The target was competence protein ComEA from Pseudomonadota, or possibly a single domain of it. The site was a patch of helix and loop where tyrosines lay beside acidic side chains, and the binder was a helical miniprotein of 87 residues.

Target sequence: MININTADAATLAAGLQGVGVARAEEIIRYREAYGVFSSPDELTDVKGIGQATLDRNRAVITLE

Starting binder: MAELIARLKELIENPPPGLSPRALRIFKALLRDAQSLVAERERLEREAGGSARDRREPADNIGALERLARIAYRRIGQFLRAARRAQ

Structure prediction before any mutation:
Amino acid sequence: MININTADAATLAAGLQGVGVARAEEIIRYREAYGVFSSPDELTDVKGIGQATLDRNRAVITLE
Amino acid sequence: MAELIARLKELIENPPPGLSPRALRIFKALLRDAQSLVAERERLEREAGGSARDRREPADNIGALERLARIAYRRIGQFLRAARRAQ
């Protein structure tokens, strides 16, 4: 399980299929600027992450 | 975008009861970023001479504006619901 509200960039990139270091850093920038995710669906608001990437990773994502 | 900016300004100036200081900080960050993207858009349009076909940089800015609007409307709804529950 990968906590998208607390994991660092290396953990996000290693744990999320289709997400490299650059996109992992975008996830962190998003949550620092605009607040933590309240659902996995919000990942598609992060630059460079689309619905297909979200759907592939839904089972490993946690917010806690 | 102008409507979103107006909503954010109103929420910041007249925050409803129960709105957290964190929510206000996020609204201020969203407002600042929306205004910056609009200003960047306006500058790029002046520099481009109005040619839409050669505006690759403005296309990136349009996508950023659309994404920020989506984020902003979601956060407004989330925090207003939370403020209401805190009543």
């Amino acid at each position: 399980m990968i906590n998208i509200n607390t994991a660092d960039a290396a953990t996000l990139a290693a744990g999320l299929q289709g997400v490299g270091v650059a996109r992992a850093e975008e996830i962190i920038r998003y949550r620092e600027a605009y607040g933590v995710f309240s659902s996995p669906d919000e990942l598609t608001d992060v630059k460079g992450i689309g619905q297909a990437t979200l759907d592939r990773n839904r089972a490993v994502i946690t917010l806690e | 975008m102008a409507e979103l900016i107006a909503r954010l300004k109103e929420l910041i100036e007249n925050p409803p009861p129960g709105l957290s200081p964190r929510a206000l900080r996020i609204f201020k960050a969203l407002l600042r970023d929306a205004q910056s993207l609009v200003a960047e858009r306006e500058r790029l349009e002046r520099e481009a001479g109005g040619s839409a076909r050669d505006r690759r940089e403005p296309a990136d800015n349009i996508g950023a504006l659309e994404r920020l609007a989506r984020i902003a409307y979601r956060r407004i709804g989330q925090f207003l619901r939370a403020a209401r529950r805190a009543q």

In the starting complex, binder helices 2 and 3 surrounded target Y34 with I26, L30, D33, L68 and I71. Helix 3 also presented R70, R74 and R75 to the target's E42 and D45. All structures described here were computational predictions, and every effect was calculated at the modelled interface rather than measured. Each mutant was compared with the parent sequence, meaning the best design up to that point.

The first mutant was L30D+R75A. Binder L30 had rested against target Y34, while R75 had made a salt bridge to target E42 and hydrogen bonds to Y30 and the backbone of Y34 and G35. The result was a predicted loss, and the parent sequence stayed. The mutant could not be placed reliably on the target. Putting a charge against an aromatic ring and stripping away the arginine's polar contacts were both plausible causes.

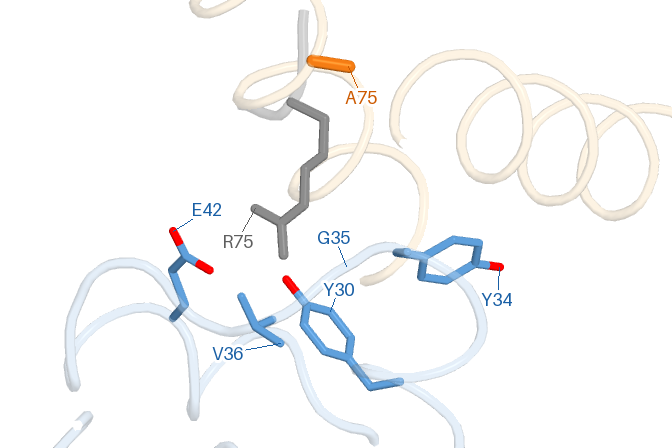
R75A, laid onto the parent's pose, with the old side chain in gray, the new one in orange, and target Y30, Y34, G35, V36 and E42 in blue. The close-ups each come from a single predicted structure, whose polar contacts are dashed; the text goes by what most predictions agree on, which may be fewer bonds.

L30M+R75S altered the same binder positions, the leucine beside target Y34 and the arginine paired with target E42. It too came out behind in the prediction, with no dependable binding geometry. Methionine kept the hydrophobic character, whereas serine lacked arginine's reach and charge, so R75S seemed the likelier cause, although the two were not separated.

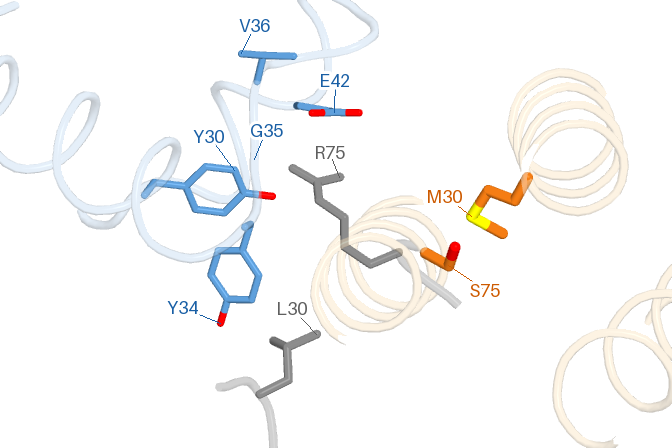
R75S and L30M, with target Y30, Y34, G35, V36 and E42.

In A29S+Q78N, the binder's alanine had grazed target A33, and its glutamine had hydrogen-bonded to target S38 and E42. The pair was predicted to weaken binding and was dropped. The arrangement of the complex became uncertain. Asparagine, one carbon shorter, may have fallen short of its partners, or serine may have been too polar for its surroundings.

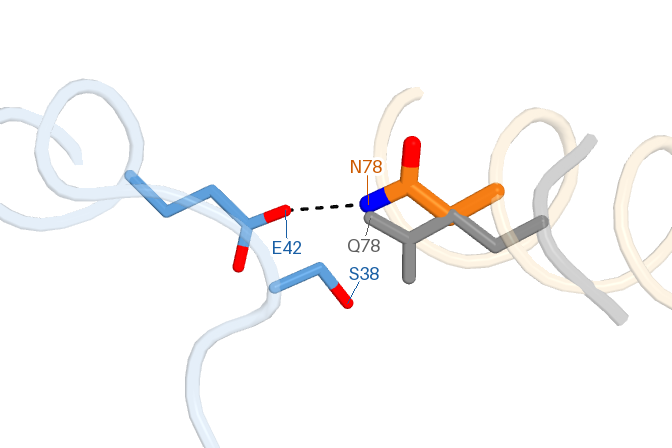
Q78N, with target S38 and E42.

I62R replaced a residue on binder helix 3 that had no consistent contact with the target. It gave a predicted gain and entered the parent sequence. The arginine found no lasting partner either, so direct contacts did not explain the result.

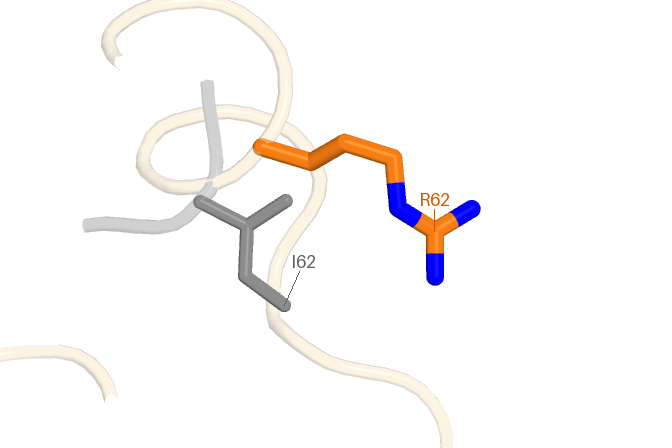
I62R, with no target residue close enough to be drawn.

Next came A29V+Q78E. In the updated parent sequence, A29 lay at the fringe of target A33 and Y34, and Q78 hydrogen-bonded to target S38. This mutant came out ahead in the prediction, and both replacements were carried forward. V29 now sat firmly against A33 and Y34, while E78 kept the bond to S38 despite the nearby negative charge of target E42. Better packing by valine may have outweighed that repulsion, but neither replacement was tested alone.

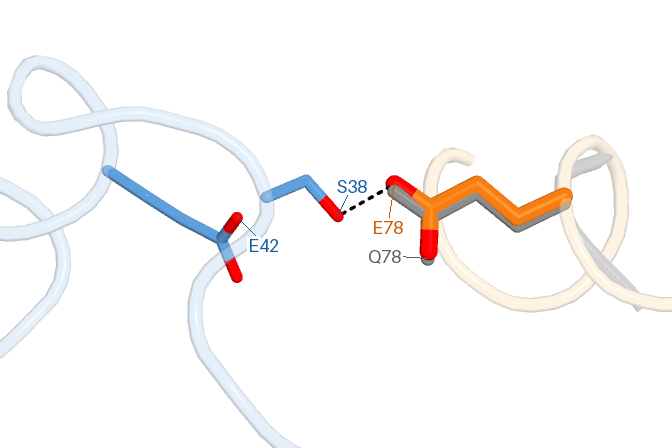
Q78E, with target S38 and E42.

E78H then exchanged the binder glutamate that bonded to target S38 and lay near E42. A large predicted loss followed, and the binder no longer had a well-defined position. Removing a like-charge pairing was evidently not enough; perhaps the histidine ring could not reproduce the hydrogen-bond geometry of a flexible glutamate or glutamine.

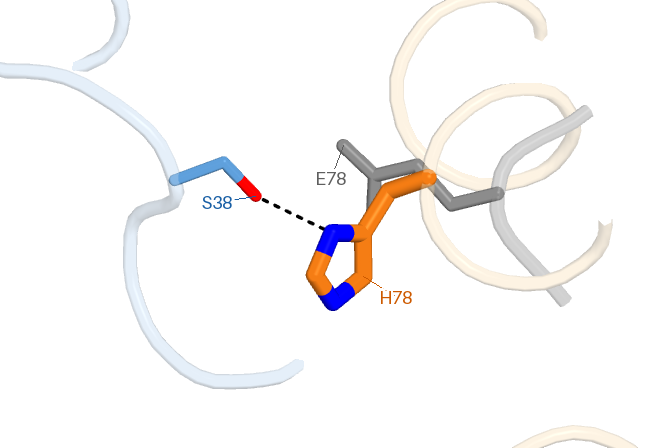
E78H, with target S38.

R75D reversed the charge of the binder residue that paired with target E42 and hydrogen-bonded to the backbone of Y34, G35 and V36. It was expected to reduce affinity sharply. No trustworthy complex emerged. Aspartate could not donate hydrogen bonds to backbone carbonyls and would probably have repelled E42, a reading consistent with the earlier mutants that lacked R75.

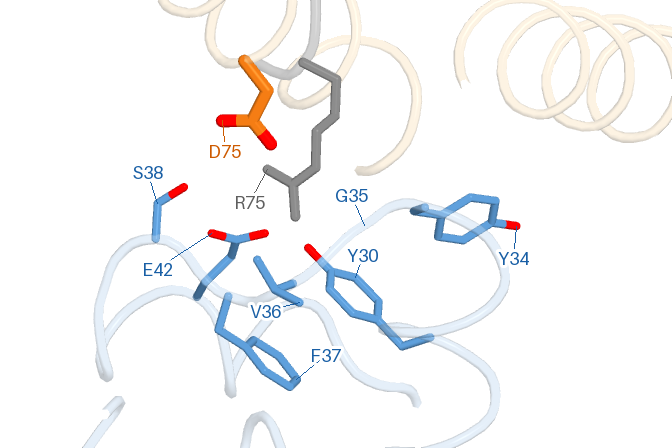
R75D, laid onto the parent's pose, with target Y30, Y34 through S38, and E42.

I71K changed a central residue of binder helix 3, nestled among target Y30, Y34 and D45. The mutant came out far behind in the prediction. Yet the lysine made salt bridges to target E42 and D45, hydrogen-bonded to Y30 and still touched Y34. The binder had shifted, however: its I26 and V29 left target Y34, and its R70 lost the bridge to D45. In exchange, binder I26 and L30 met target A33, and binder R67 paired with D45. The new contacts probably could not repay the cost of burying a charge and disturbing the packing around Y34.

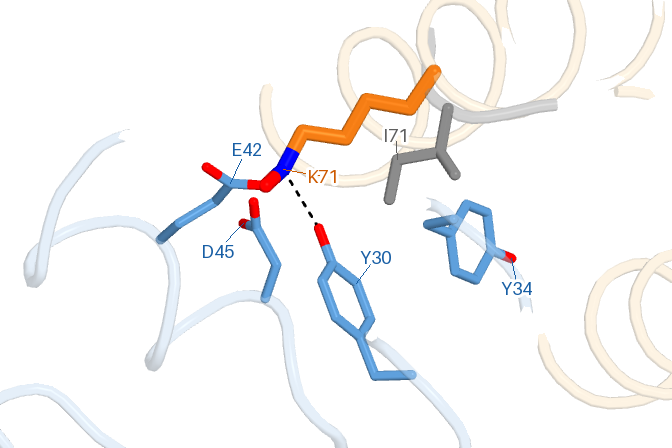
I71K, with the parent binder laid onto the new pose, beside target Y30, Y34, E42 and D45.

With E78P, proline took the place of the binder's hydrogen-bond partner for target S38. Binding was predicted to weaken greatly. P78 made no persistent contact with the target. Besides giving up the bond to S38, proline lacked a backbone amide hydrogen and may have distorted helix 3.

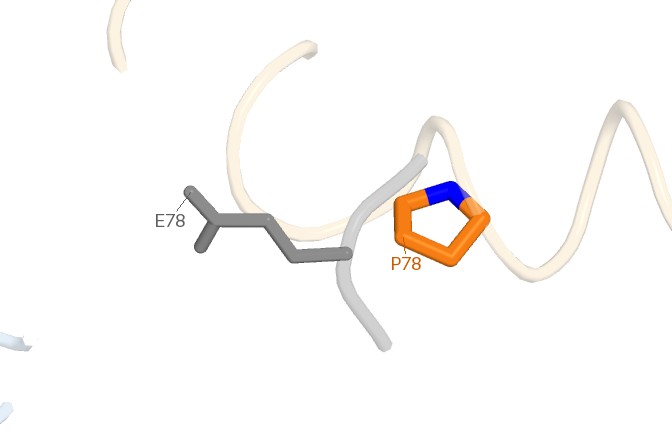
E78P, with the parent binder laid onto the new pose and no target residue near enough to be drawn.

V29E acted on the binder valine that leaned on target A33 and Y34. The outcome was a predicted loss, so valine remained. Glutamate kept the contact with Y34 but lost A33, suggesting that a compact hydrophobic group suited this nonpolar spot better than a carboxylate did.

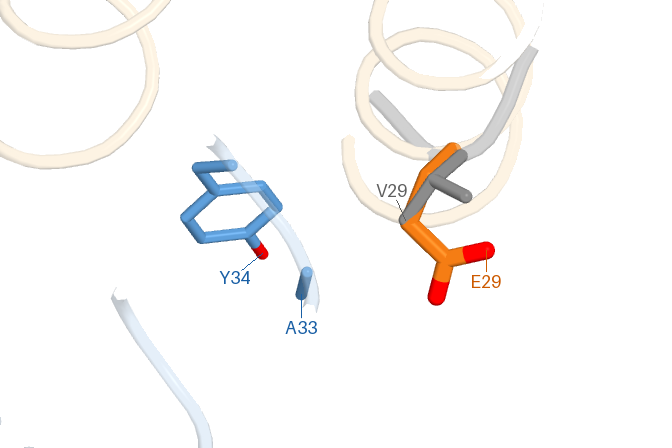
V29E, with target A33 and Y34.

I26K+R75N involved both contacting helices of the binder. I26 had flanked target Y34, and R75 had held target E42 and the backbone from Y34 to V36. The prediction put this mutant far behind, without a reliable placement. Lysine may have been unwelcome beside the ring, and asparagine was probably too short to stand in for arginine, but their shares of the loss were unknown.

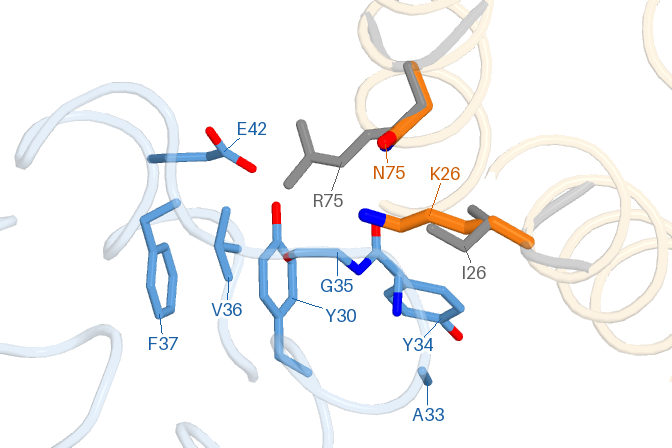
R75N and I26K, laid onto the parent's pose, with target Y30, A33 through F37, and E42.

R74H+E78M replaced the binder arginine that bridged target E42 and D45, along with the glutamate bonded to target S38. Affinity was expected to fall steeply, and how the proteins would meet was left unresolved. A short, mostly neutral histidine was unlikely to maintain those salt bridges, and methionine was a poor hydrogen-bond partner for serine. Either could have been responsible.

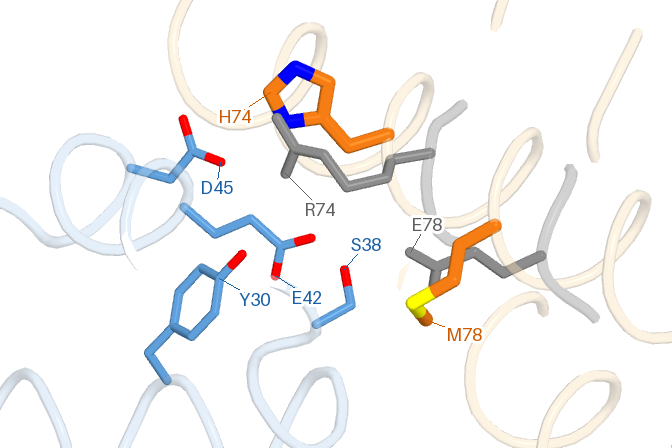
R74H and E78M, with target Y30, S38, E42 and D45.

R22W+D33Y lay on binder helix 2, where R22 had brushed target G35 and V36 and D33 had hydrogen-bonded to target Y34. It brought a large predicted loss, with no convincing docked arrangement. Tyrosine at binder position 33 may have broken the hydrogen bond and crowded Y34, though the bulky tryptophan could also have interfered.

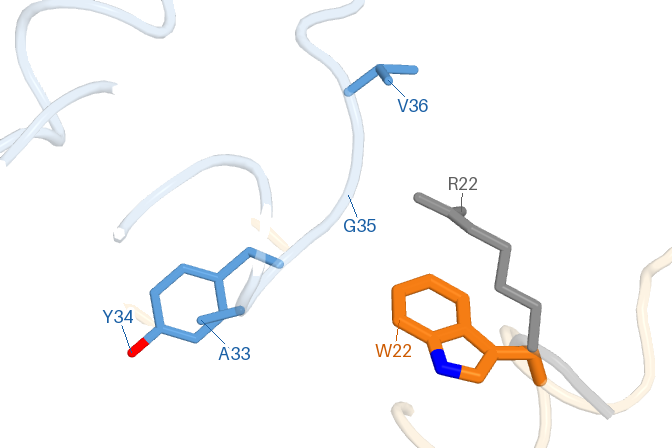
R22W, with target A33, Y34, G35 and V36.

P58R changed a proline in binder helix 3 that had no regular partner on the target. The replacement was predicted to strengthen binding and joined the parent sequence. R58 also made no sustained contact, leaving the gain unexplained at the interface. A more stable helix was one possibility, and long-range attraction to the acidic site, which might also have applied to I62R, was another.

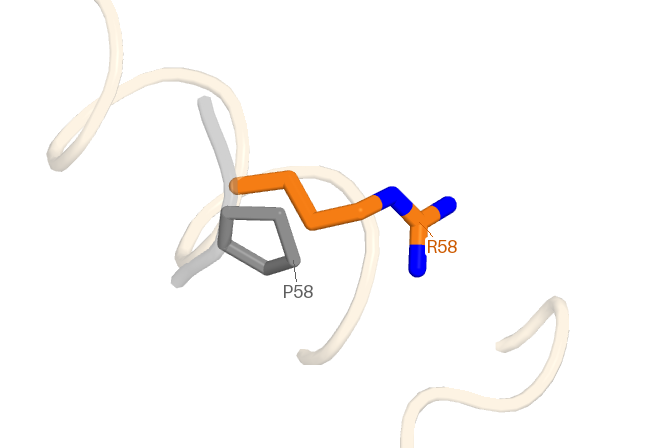
P58R, with no target residue close enough to be drawn.

In R75Y+E78N, the binder's arginine had touched target Y34, bonded to the backbone there and in the adjoining loop, and paired with E42, while its glutamate had engaged target S38. The mutant trailed far behind in the prediction, and its binding mode was uncertain. Tyrosine offered bulk without positive charge, and asparagine shortened the reach toward S38, so both may have contributed.

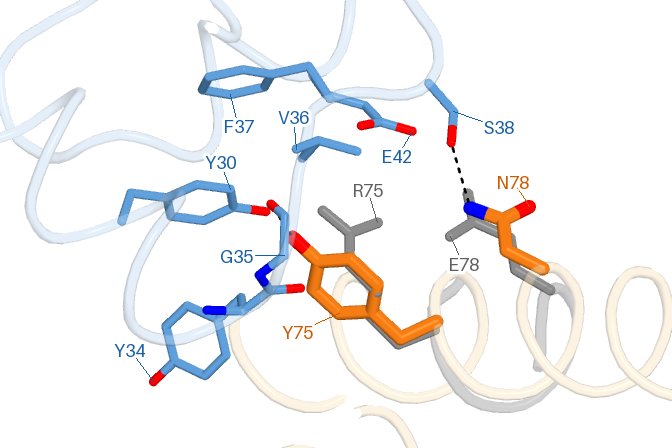
R75Y and E78N, with target Y30, Y34 through S38, and E42.

L30F put an aromatic ring in place of the binder leucine that lay against target Y34. Predicted binding was essentially unchanged, and the parent sequence kept its leucine. Phenylalanine contacted the same tyrosine, suggesting that either hydrophobic side chain could do the job.

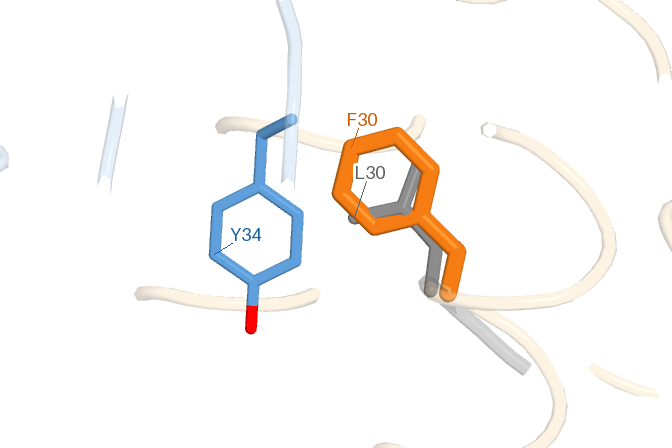
L30F, with target Y34.

R22E+L30F combined that replacement beside target Y34 with a charge reversal at binder R22, which had skimmed target R31, G35 and V36. This pair was expected to enhance affinity, and both replacements were retained. F30 again lay against Y34, while E22 had no stable target contact. Because L30F alone had been neutral, the gain appeared to come from R22E or from the combination. Relief of repulsion between binder R22 and target R31 was a possible reason.

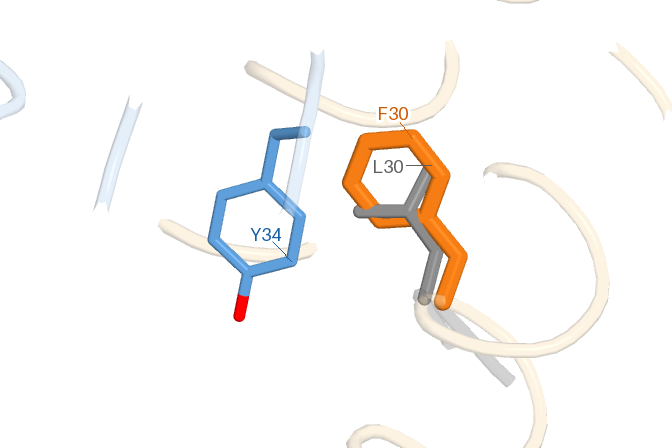
L30F within the R22E+L30F mutant, with target Y34.

R70K+I71K placed lysines at neighbouring binder positions. R70 had formed a salt bridge with target D45, and I71 had fitted against target Y30, Y34 and D45. The predicted loss was large. K70 preserved the bridge, and K71 touched both tyrosines and paired with target E42. Elsewhere, though, binder R25 and R75 lost their hydrogen bonds to the backbone of target E32 and G35, respectively, and binder V29 parted from target A33. Given its behaviour alone, I71K was the likelier cause, again apparently gaining a salt bridge at the expense of the surrounding fit.

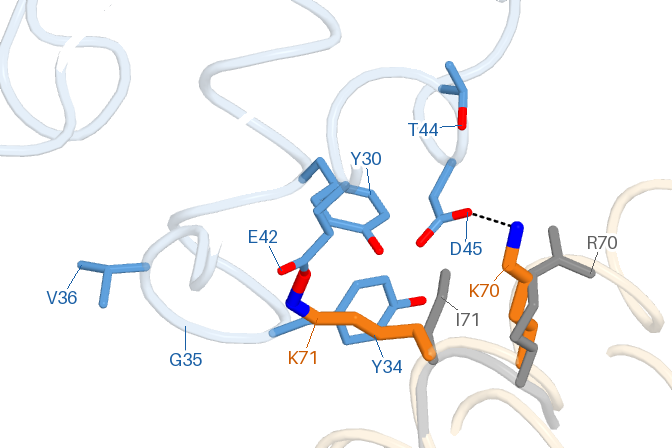
I71K and R70K, with target Y30, Y34, G35, V36, E42, T44 and D45.

F30N swapped the binder phenylalanine next to target Y34 for a small amide. It was predicted to weaken binding severely and was not kept. The binder's location on the target became doubtful. Together with the near equivalence of leucine and phenylalanine, this suggested that the position needed a substantial nonpolar surface.

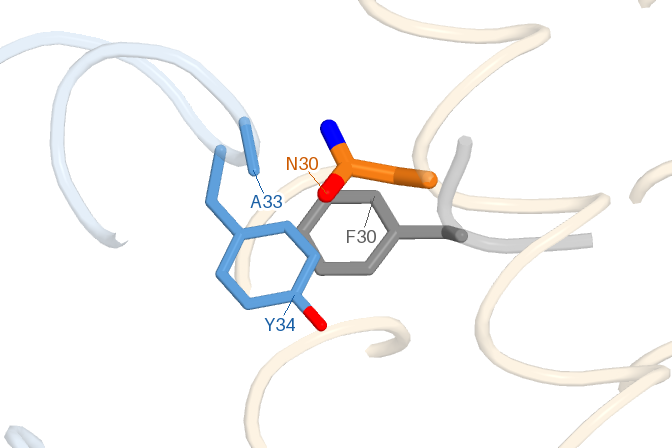
F30N, laid onto the parent's pose, with target A33 and Y34.

The best design overall carried R22E+A29V+L30F+P58R+I62R+Q78E. It came out far ahead of the starting binder in the prediction, and its interface was modelled with confidence.

Final binder: MAELIARLKELIENPPPGLSPEALRIFKVFLRDAQSLVAERERLEREAGGSARDRRERADNRGALERLARIAYRRIGEFLRAARRAQ

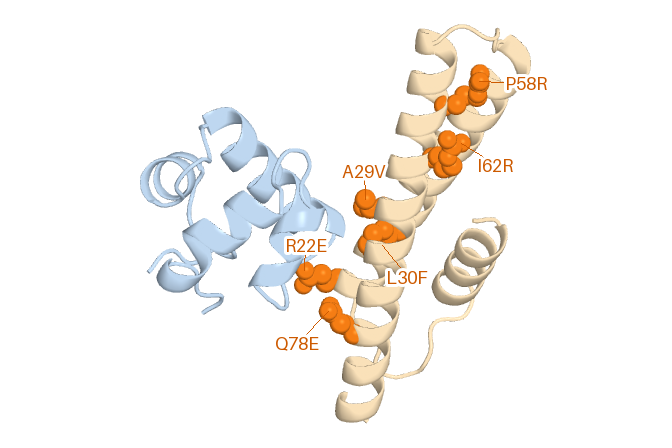
The whole final complex, with the target in pale blue, the binder in pale orange, and side chains that differ from the start as orange spheres.

For this target, the predictions favored a hydrophobic cradle around Y34, built from binder I26, V29, F30, L68 and I71 and edged by hydrogen bonds from binder D33 to Y34 and from binder R25 to the backbone of target E32. Valine suited binder position 29, leucine or phenylalanine suited position 30, and isoleucine suited position 71. Beside the cradle, they favored arginines facing the acidic patch: binder R70 for target D45, R74 for both E42 and D45, and R75 for E42 and the backbone from Y34 to V36. Every mutant lacking R75 fell behind. Binder position 78 did best with glutamate or glutamine, which could hydrogen-bond to target S38. Outside the main contacts, arginines at binder positions 58 and 62 were favored, as was E22 alongside F30, for less certain reasons.

The changes to avoid, according to the predictions, were polar or charged residues in the cradle, even when they made new salt bridges, the removal of R75, and histidine or proline at binder position 78. Replacing binder D33 or R74, or shortening position 78 to asparagine, also looked unfavorable, though that evidence came only from paired replacements.